User: How can a small helical binder grip a site built from strands and loops, where greasy side chains lie among hydroxyls and backbone groups that need hydrogen-bond partners? The target is a DUF7673 domain-containing protein from Alcanivoracaceae, possibly one domain of it.

Target sequence: MNIYHSTCPSCGNEADHLMDGNAIAVRCVHCGYWAGELSEVQERRLKRHQDRRMGSGNGETHSILSPEEYWALTYLIRLAKSDTGQSARVANFLLSWWNSASCGAFALTDLWGLDDEITQAMQVVIRFLCQRQVYPDTLGFKDDFQAIIQQWRPHLLEEEA

Starting minibinder: GREELVRRIREQFGVEEMPEDERAVAEKLLKMFEIVPPTALARNQVAFFRDGLRFFREERARQ

Structure prediction before any mutation:
């Protein structure tokens, strides 16, 4: 059983790799990238290895996101921080999840102004939300979403007024 | 896109010309690209492939 550390193909951080006979797998604790099938014994050994490396359990909170879900969400967050027309629609999408009462809802016809790559990422996030009842700050994206609010809903941050 | 990156890696590392055992590992590594996000940096995928192939070669040499 051989576990080694190498580049995560998704996020570029160090990930745990296993290569043992015919089994090849990648498990990234940083972004949640999860590829390759392992036996139950191999999964337990890799899990124990990861736990030892993490020590007291101060790991990332977005570990419940699959690699695809993490990619989709971080891609949309990056787009929402830009200042284009598509960025505004992506911000509407993300902020409707954050707090639709204060930040507004997402209009479905806004999808008509978005590139296919963007709408595909949105579909991944929607599927995640259908399966998990969790907000972005619990996932570890609080600072990112506050930046998006500052850019697109700055009046919500006018506590000094 | 992904198809072009896979083509470039096959050319750069000579995957078609590899011994059968190395090619089998190379193909498994390339198959993992199917779930890598399209916005992931190509250099991460190249490094992932290179390191996996190097690790296989080193383990084979120990046997």
């Amino acid at each position: 059983m051989n576990i080694y550390h190498s580049t995560c193909p998704s996020c570029g951080n160090e990930a745990d790799h296993l290569m043992d006979g015919n089994a090849i797998a990648v498990r990234c604790v940083h972004c949640g990238y999860w590829a390759g099938e392992l036996s139950e014994v191999q999964e337990r050994r890799l899990k124990r290895h990861q736990d030892r490396r993490m020590g007291s359990g101060n790991g990332e909170t977005h570990s419940i996101l699959s690699p695809e879900e993490y990619w989709a969400l971080t891609y949309l967050i990056r787009l929402a921080k830009s200042d284009t027309g598509q960025s505004a629609r992506v911000a509407n999408f993300l902020l409707s999840w954050w707090n639709s009462a204060s930040c507004g809802a997402f209009a479905l016809t806004d999808l008509w102004g978005l590139d296919d790559e963007i709408t595909q990422a949105m579909q991944v996030v929607i599927r995640f939300l259908c399966q998990r009842q969790v907000y972005p700050d619990t996932l570890g994206f609080k600072d990112d979403f506050q930046a998006i609010i500052q850019q697109w809903r700055p009046h919500l941050l006018e506590e000094e007024a | 896109g992904r198809e072009e990156l896979v083509r470039r890696i096959r050319e750069q590392f000579g995957v078609e010309e590899m011994p059968e055992d190395e090619r089998a590992v190379a193909e498994k590594l390339l198959k993992m690209f199917e779930i890598v996000p399209p916005t992931a940096l190509a250099r991460n995928q190249v490094a992932f492939f290179r390191d996996g192939l190097r690790f296989f070669r080193e383990e084979r040499a120990r046997q």

Reply: It has to cover the nonpolar surface while compensating polar groups for the water they lose. Initially, binder helix 2 lies against target Ile24, Tyr33 and Ala35, the following loop meets target Pro9 and Ser10, and helix 3 runs past target Thr7, His17 and Met19. All structures and binding outcomes here are computed, not measured.

User: In the model, does the first trial, N44G with D51E and F56H, tighten or loosen the complex?

Reply: Neither; predicted binding is about the same. Binder Glu51 trades the aspartate's hydrogen bond to target Ser6 for bonds to Thr7. Binder Gly44 only grazes target Thr7 and Pro9, and His56 gives up most packing against target Met19. Gains and losses may cancel. The starting design remains the running best.

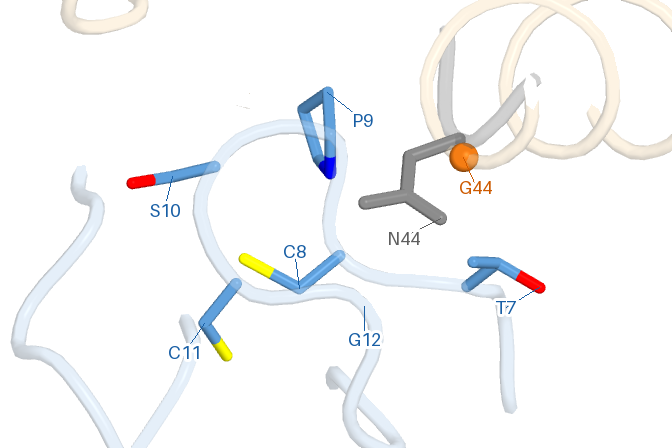
N44G beside target Thr7, Pro9 and Gly12, with the old side chain gray, the new one orange and target residues blue. Throughout, dashed lines are the polar contacts of just the one model drawn; the text follows the consensus of the predictions, so the two can differ.

User: Is the effect of E59Q on affinity enhancing, neutral or detrimental?

Reply: Neutral, by prediction. Either side chain on helix 3 just brushes target Asn2, so the charge seems to matter little here.

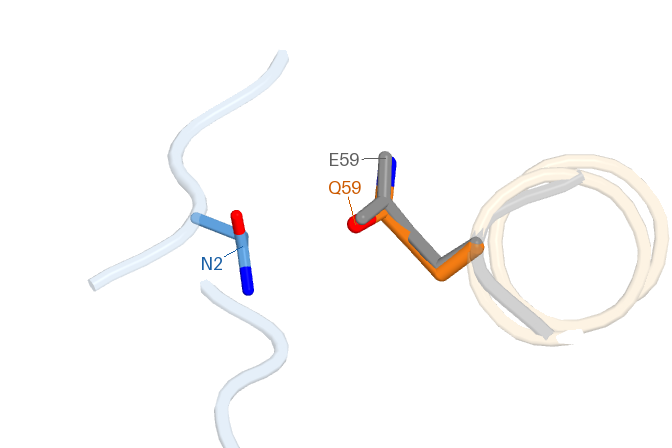
E59Q near target Asn2.

User: Is a variant with P37D, A40E and N44E likely to gain or lose affinity?

Reply: It is predicted to lose affinity. Binder Pro37 and Ala40 normally rest on target Ser10, and binder Asn44 on target Thr7, Pro9 and Gly12. The variant cannot be placed reliably. Clustering carboxylates against an uncharged patch may be costly, but no single substitution can be blamed.

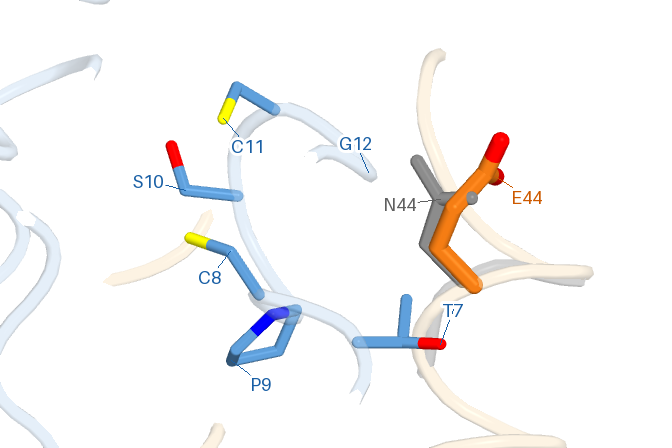
N44E overlaid on the earlier pose, with target Thr7, Pro9 and Gly12.

User: Would you expect M32W, T39P and F48L to help the binder engage?

Reply: No, they are expected to hinder it greatly, and no dependable pose emerges. Binder Met32 ordinarily contacts target Ile24, Ala25 and Ala35, while binder Phe48 covers target Pro9, His17 and Val26. Reshaping both may spoil the fit, and proline could distort the binder's loop even though Thr39 has no steady contact.

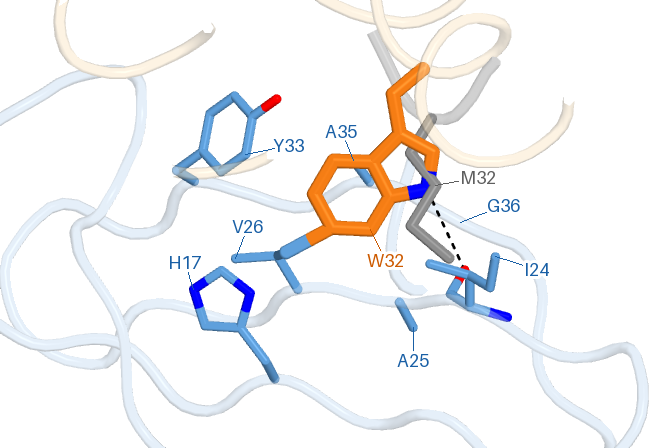
M32W among target Ile24, Val26, Tyr33 and Ala35.

User: Does M32Y alone tighten or loosen the modelled complex?

Reply: It loosens the modelled complex. Tyrosine keeps the backbone hydrogen bond to target Tyr33, adds one to the backbone of target Ile24, and exchanges packing on Ala25 for Gly36. These reasonable-looking contacts do not explain the loss.

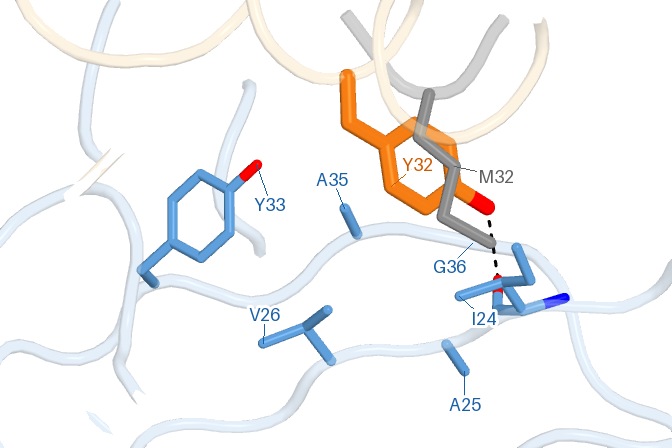
M32Y beside target Ile24, Ala25, Tyr33 and Gly36.

User: How would you classify the effect of A40Q?

Reply: Detrimental to predicted affinity. The binder's loop alanine sits against target Ser10, whereas glutamine finds no stable partner. Binder Pro37 also leaves that serine as Val36 moves onto it, suggesting that the longer side chain disturbs the loop's seating.

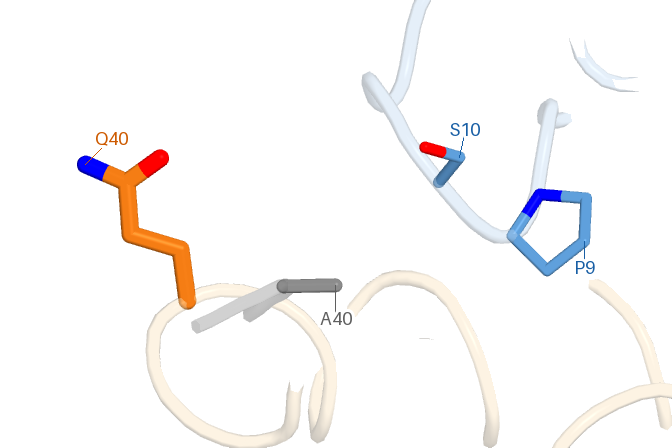
A40Q near target Pro9 and Ser10.

User: Assess whether D51E alone is likely to gain or lose affinity.

Reply: A gain is predicted, making this the running best. On helix 3, aspartate hydrogen-bonds to target Ser6; glutamate instead bonds to both the side chain and backbone of target Thr7, probably thanks to its extra methylene. The pose shifts, bringing binder Leu29 onto target Ile24 and moving binder Phe55 from target Asn2 and Met19 to His5 and Ser6.

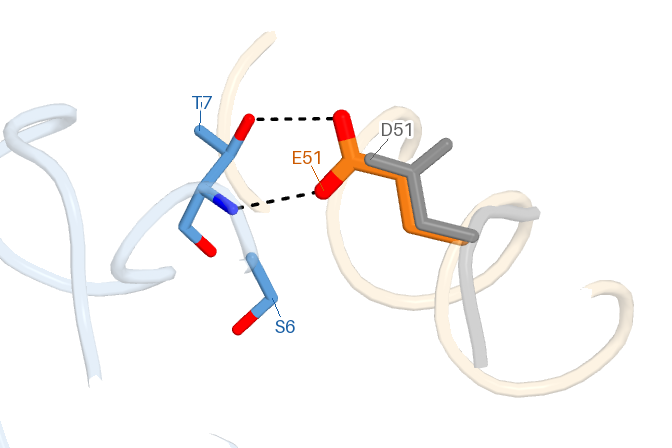
D51E with target Ser6 and Thr7.

User: Should adding G52H help engagement?

Reply: No, the model says it hinders. Glycine on helix 3 scarcely reaches target His17 and Met19, while histidine packs against both and hydrogen-bonds to His17. However, binder Leu29 loses target Ile24 and binder Asn44 loses target Thr7, so accommodating the ring may cost contact elsewhere.

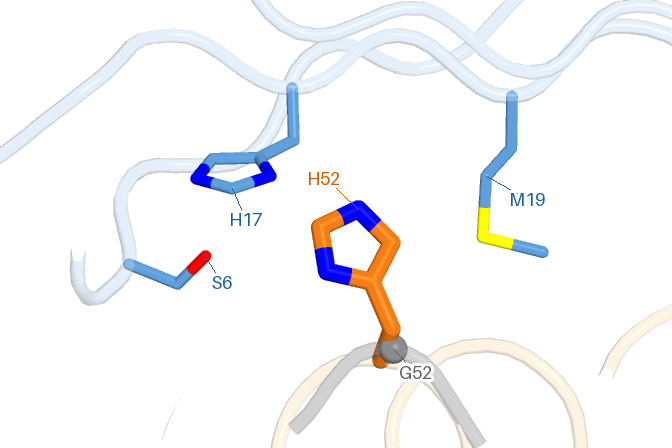
G52H beside target Ser6, His17 and Met19.

User: Does N44S make the computed complex tighter or looser?

Reply: Neither; computed binding holds, and the running best stays. Serine keeps the asparagine's contact with target Pro9 but drops Thr7 and Gly12. A shifted pose may compensate, as binder Glu51 bonds to target Ser6 and binder Phe55 regains target Asn2 and Met19.

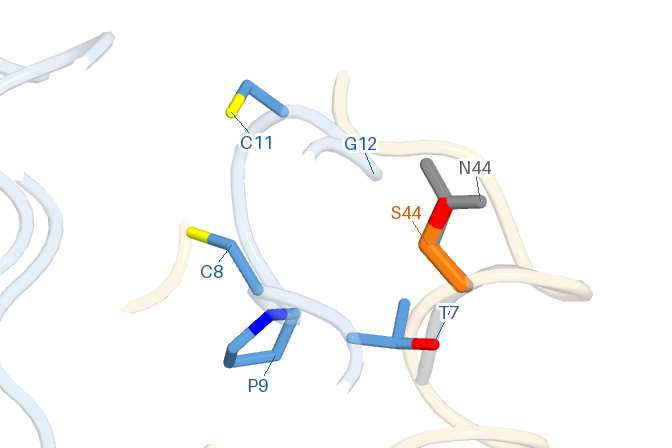
N44S with target Thr7, Pro9 and Gly12.

User: Classify I35S: enhancing, neutral or detrimental?

Reply: Neutral in the prediction, so it is not kept. Isoleucine at the end of helix 2 lies against target Tyr33 and Ala35. Serine offers a hydrogen bond to Tyr33 instead, apparently an even exchange.

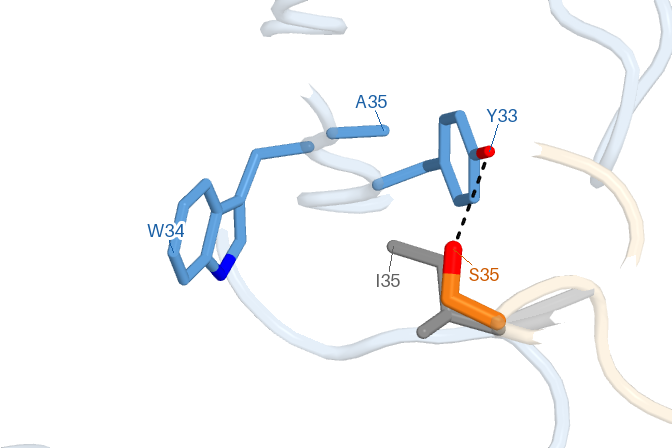
I35S beside target Tyr33, Trp34 and Ala35.

User: Is L41Y likely to gain or lose affinity?

Reply: Likely neither; predicted affinity holds. This loop position only skims target Pro9 with either residue, so the ring finds little to cover. Binder Asn44 slips off target Thr7 without evident cost.

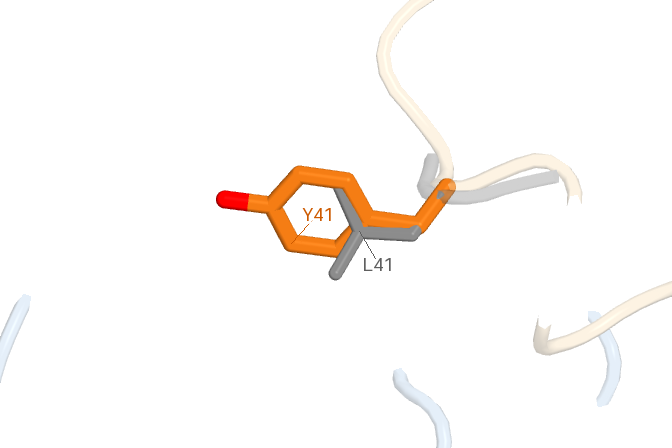
L41Y, with no target residue close enough to be drawn.

User: Would you expect P37R, N44Y and E58K to help?

Reply: Yes, they are predicted to help, and all three join Glu51 in the running best. Where proline simply rests on target Ser10, binder Arg37 hydrogen-bonds to it through its backbone. Binder Tyr44 covers target Pro9, Cys11 and Gly12, leaving Thr7, and Lys58 loses the glutamate's faint contact with target Tyr4. A freer backbone and a broad ring may suit this target loop, but the pose also shifts and the credit cannot be divided.

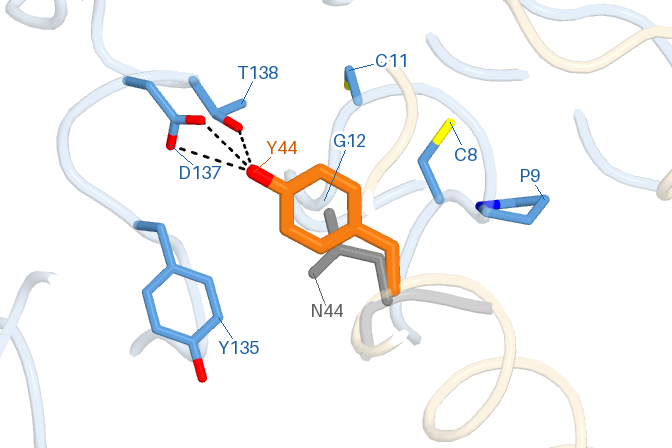
N44Y against target Pro9, Cys11 and Gly12.

User: In the model, do R37Q, Y44L and F48A tighten or loosen the complex?

Reply: They loosen the modelled complex greatly, leaving no trustworthy pose. The original residues span target Pro9 through Gly12, with binder Phe48 also reaching target His17 and Val26. Removing both rings from target Pro9 is a plausible cause, though no substitution is isolated.

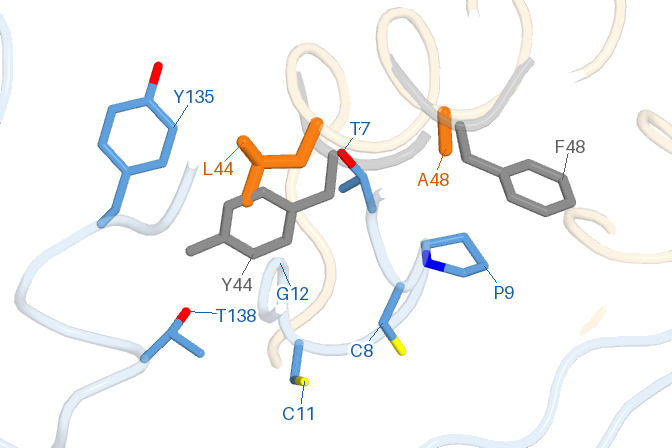
Y44L and F48A overlaid on the earlier pose, with target Thr7, Pro9 and Cys11.

User: How does M32Y classify on the current running best?

Reply: Strongly detrimental, as predicted here. Methionine fits against target Ile24, Ala25 and Ala35, but the tyrosine variant has no reliable placement, so there are no new contacts to explain the drop.

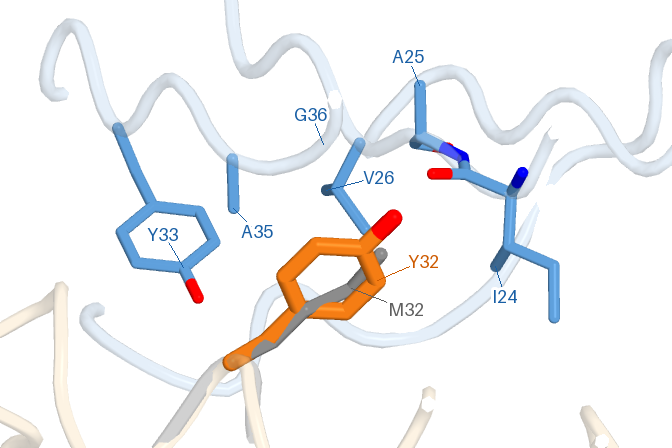
M32Y overlaid on the earlier pose, with target Ile24, Ala25 and Ala35.

User: Assess F56R: is affinity likely to rise or fall?

Reply: It is expected to fall sharply. Binder Phe56, on helix 3, leans on target Met19, and with arginine the model finds no convincing arrangement. A charged group is probably a poor replacement for a ring against that nonpolar side chain.

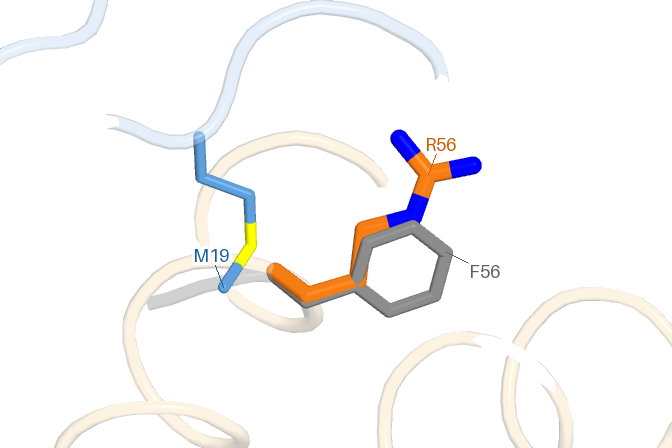
F56R overlaid on the earlier pose, beside target Met19.

User: Would M32Y, I35S and G52N together help engagement?

Reply: Yes, predicted engagement improves, and this becomes the running best. Compared with methionine, binder Tyr32 adds a hydrogen bond to the backbone of target Ile24 and reaches Val26 and Gly36 while leaving Ala25. Binder Ser35 gives up the isoleucine's packing, just grazing target Tyr33 and Trp34. Binder Asn52 hydrogen-bonds to target Tyr4 and His17, where glycine offers almost nothing.

Since M32Y alone lowers predicted affinity in both earlier backgrounds, its companions appear to matter. Serine may make room for the ring, or the asparagine's bonds may outweigh its cost; this trial cannot tell which.

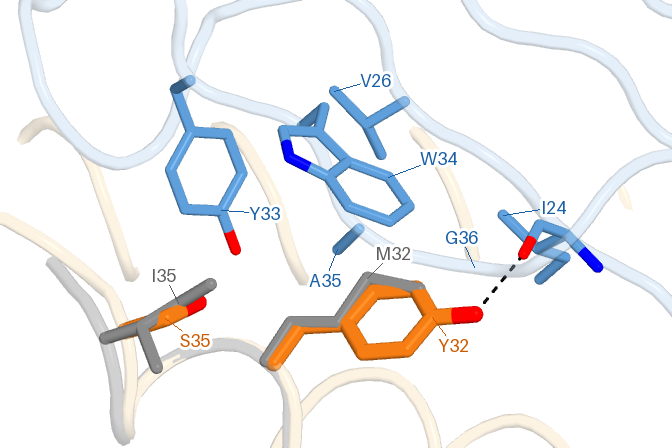
M32Y and I35S with target Ile24, Val26, Tyr33 and Trp34.

User: Does Y44P tighten or loosen the modelled complex?

Reply: It loosens it in the model. Proline retains target Pro9 and Gly12 but loses the tyrosine's contacts with Cys11 and Trp71. The backbone bond from binder Arg37 to target Ser10 disappears too. Reduced coverage or a constrained backbone in helix 3 could be responsible.

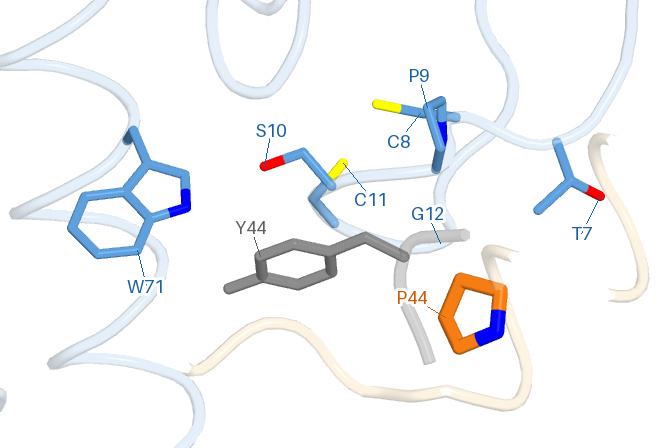
Y44P near target Pro9, Cys11, Gly12 and Trp71.

User: Is K28Q enhancing, neutral or detrimental?

Reply: Enhancing, by prediction, and it enters the running best. Lysine on helix 2 hydrogen-bonds to the backbone of target Asn22. Glutamine keeps that bond, adds another to the backbone of target Ile24, and nestles against Ala23 and Ile24. Its amide can both donate and accept, which probably suits exposed strand backbone better than lysine's donor-only tip.

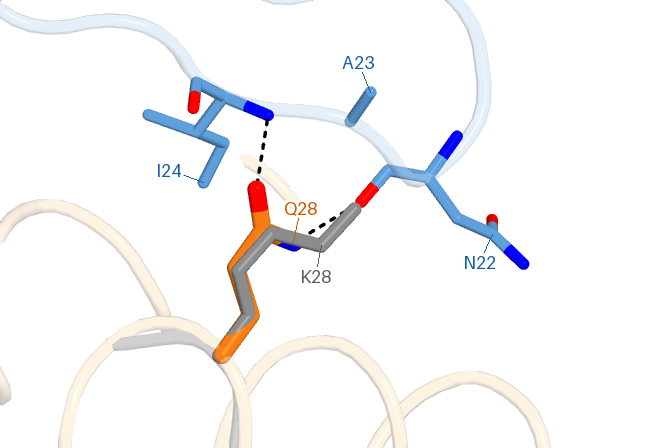
K28Q alongside target Asn22, Ala23 and Ile24.

User: Is a variant with L41F, F56P and E59H likely to gain or lose affinity?

Reply: A large loss is predicted, with no credible pose. In the running best, binder Leu41 has no steady contact, Phe56 covers target Met19 and Asn22, and binder Glu59 hydrogen-bonds to target Asn2. Proline removes a ring and may break helix 3, making it a suspect, although the other substitutions could contribute.

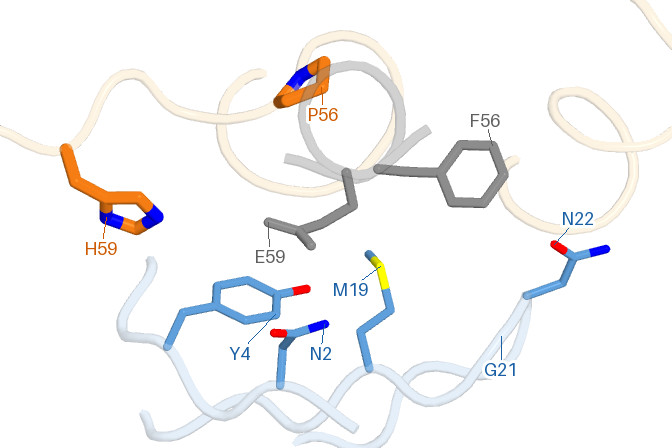
E59H and F56P overlaid on the earlier pose, with target Asn2, Met19 and Asn22.

User: Which design is best overall, and what does this target want from a binder?

Reply: The best carries K28Q, M32Y, I35S, P37R, N44Y, D51E, G52N and E58K. Its predicted binding is far better than the starting design's, and its interface is modelled with confidence.

Final sequence: GREELVRRIREQFGVEEMPEDERAVAEQLLKYFESVRPTALARYQVAFFRENLRFFRKERARQ

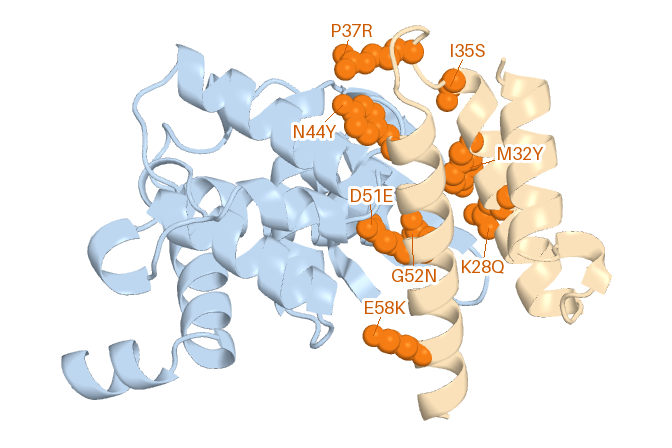
The whole final complex, with the target pale blue, the binder pale orange and side chains that differ from the start as orange spheres.

The predictions favor an aromatic face on binder helix 3: Tyr44 and Phe48 around target Pro9, and Phe55 and Phe56 around target Met19. They also favor polar side chains that reach the target's backbone. Binder Glu51 at target Thr7 and binder Gln28 at target Asn22 and Ile24 have the clearest support, since each improves predicted binding as a single substitution.

Binder Arg37 and Tyr44 are supported as parts of one combination. Tyr32, over target Ile24 and Val26, is favored only alongside small Ser35 and hydrogen-bonding Asn52; otherwise methionine fares better. Binder position 40 does better with alanine than glutamine, while positions 41 and 59 tolerate the single substitutions tried.

The predictions discourage histidine at binder position 52, arginine at 56 and proline at 44. Combinations that cluster acids near target Ser10, shrink binder Phe48 or put proline at 56 also fare poorly. An added hydrogen bond is no guarantee of better predicted affinity, so each should be weighed against what changes across the rest of the interface.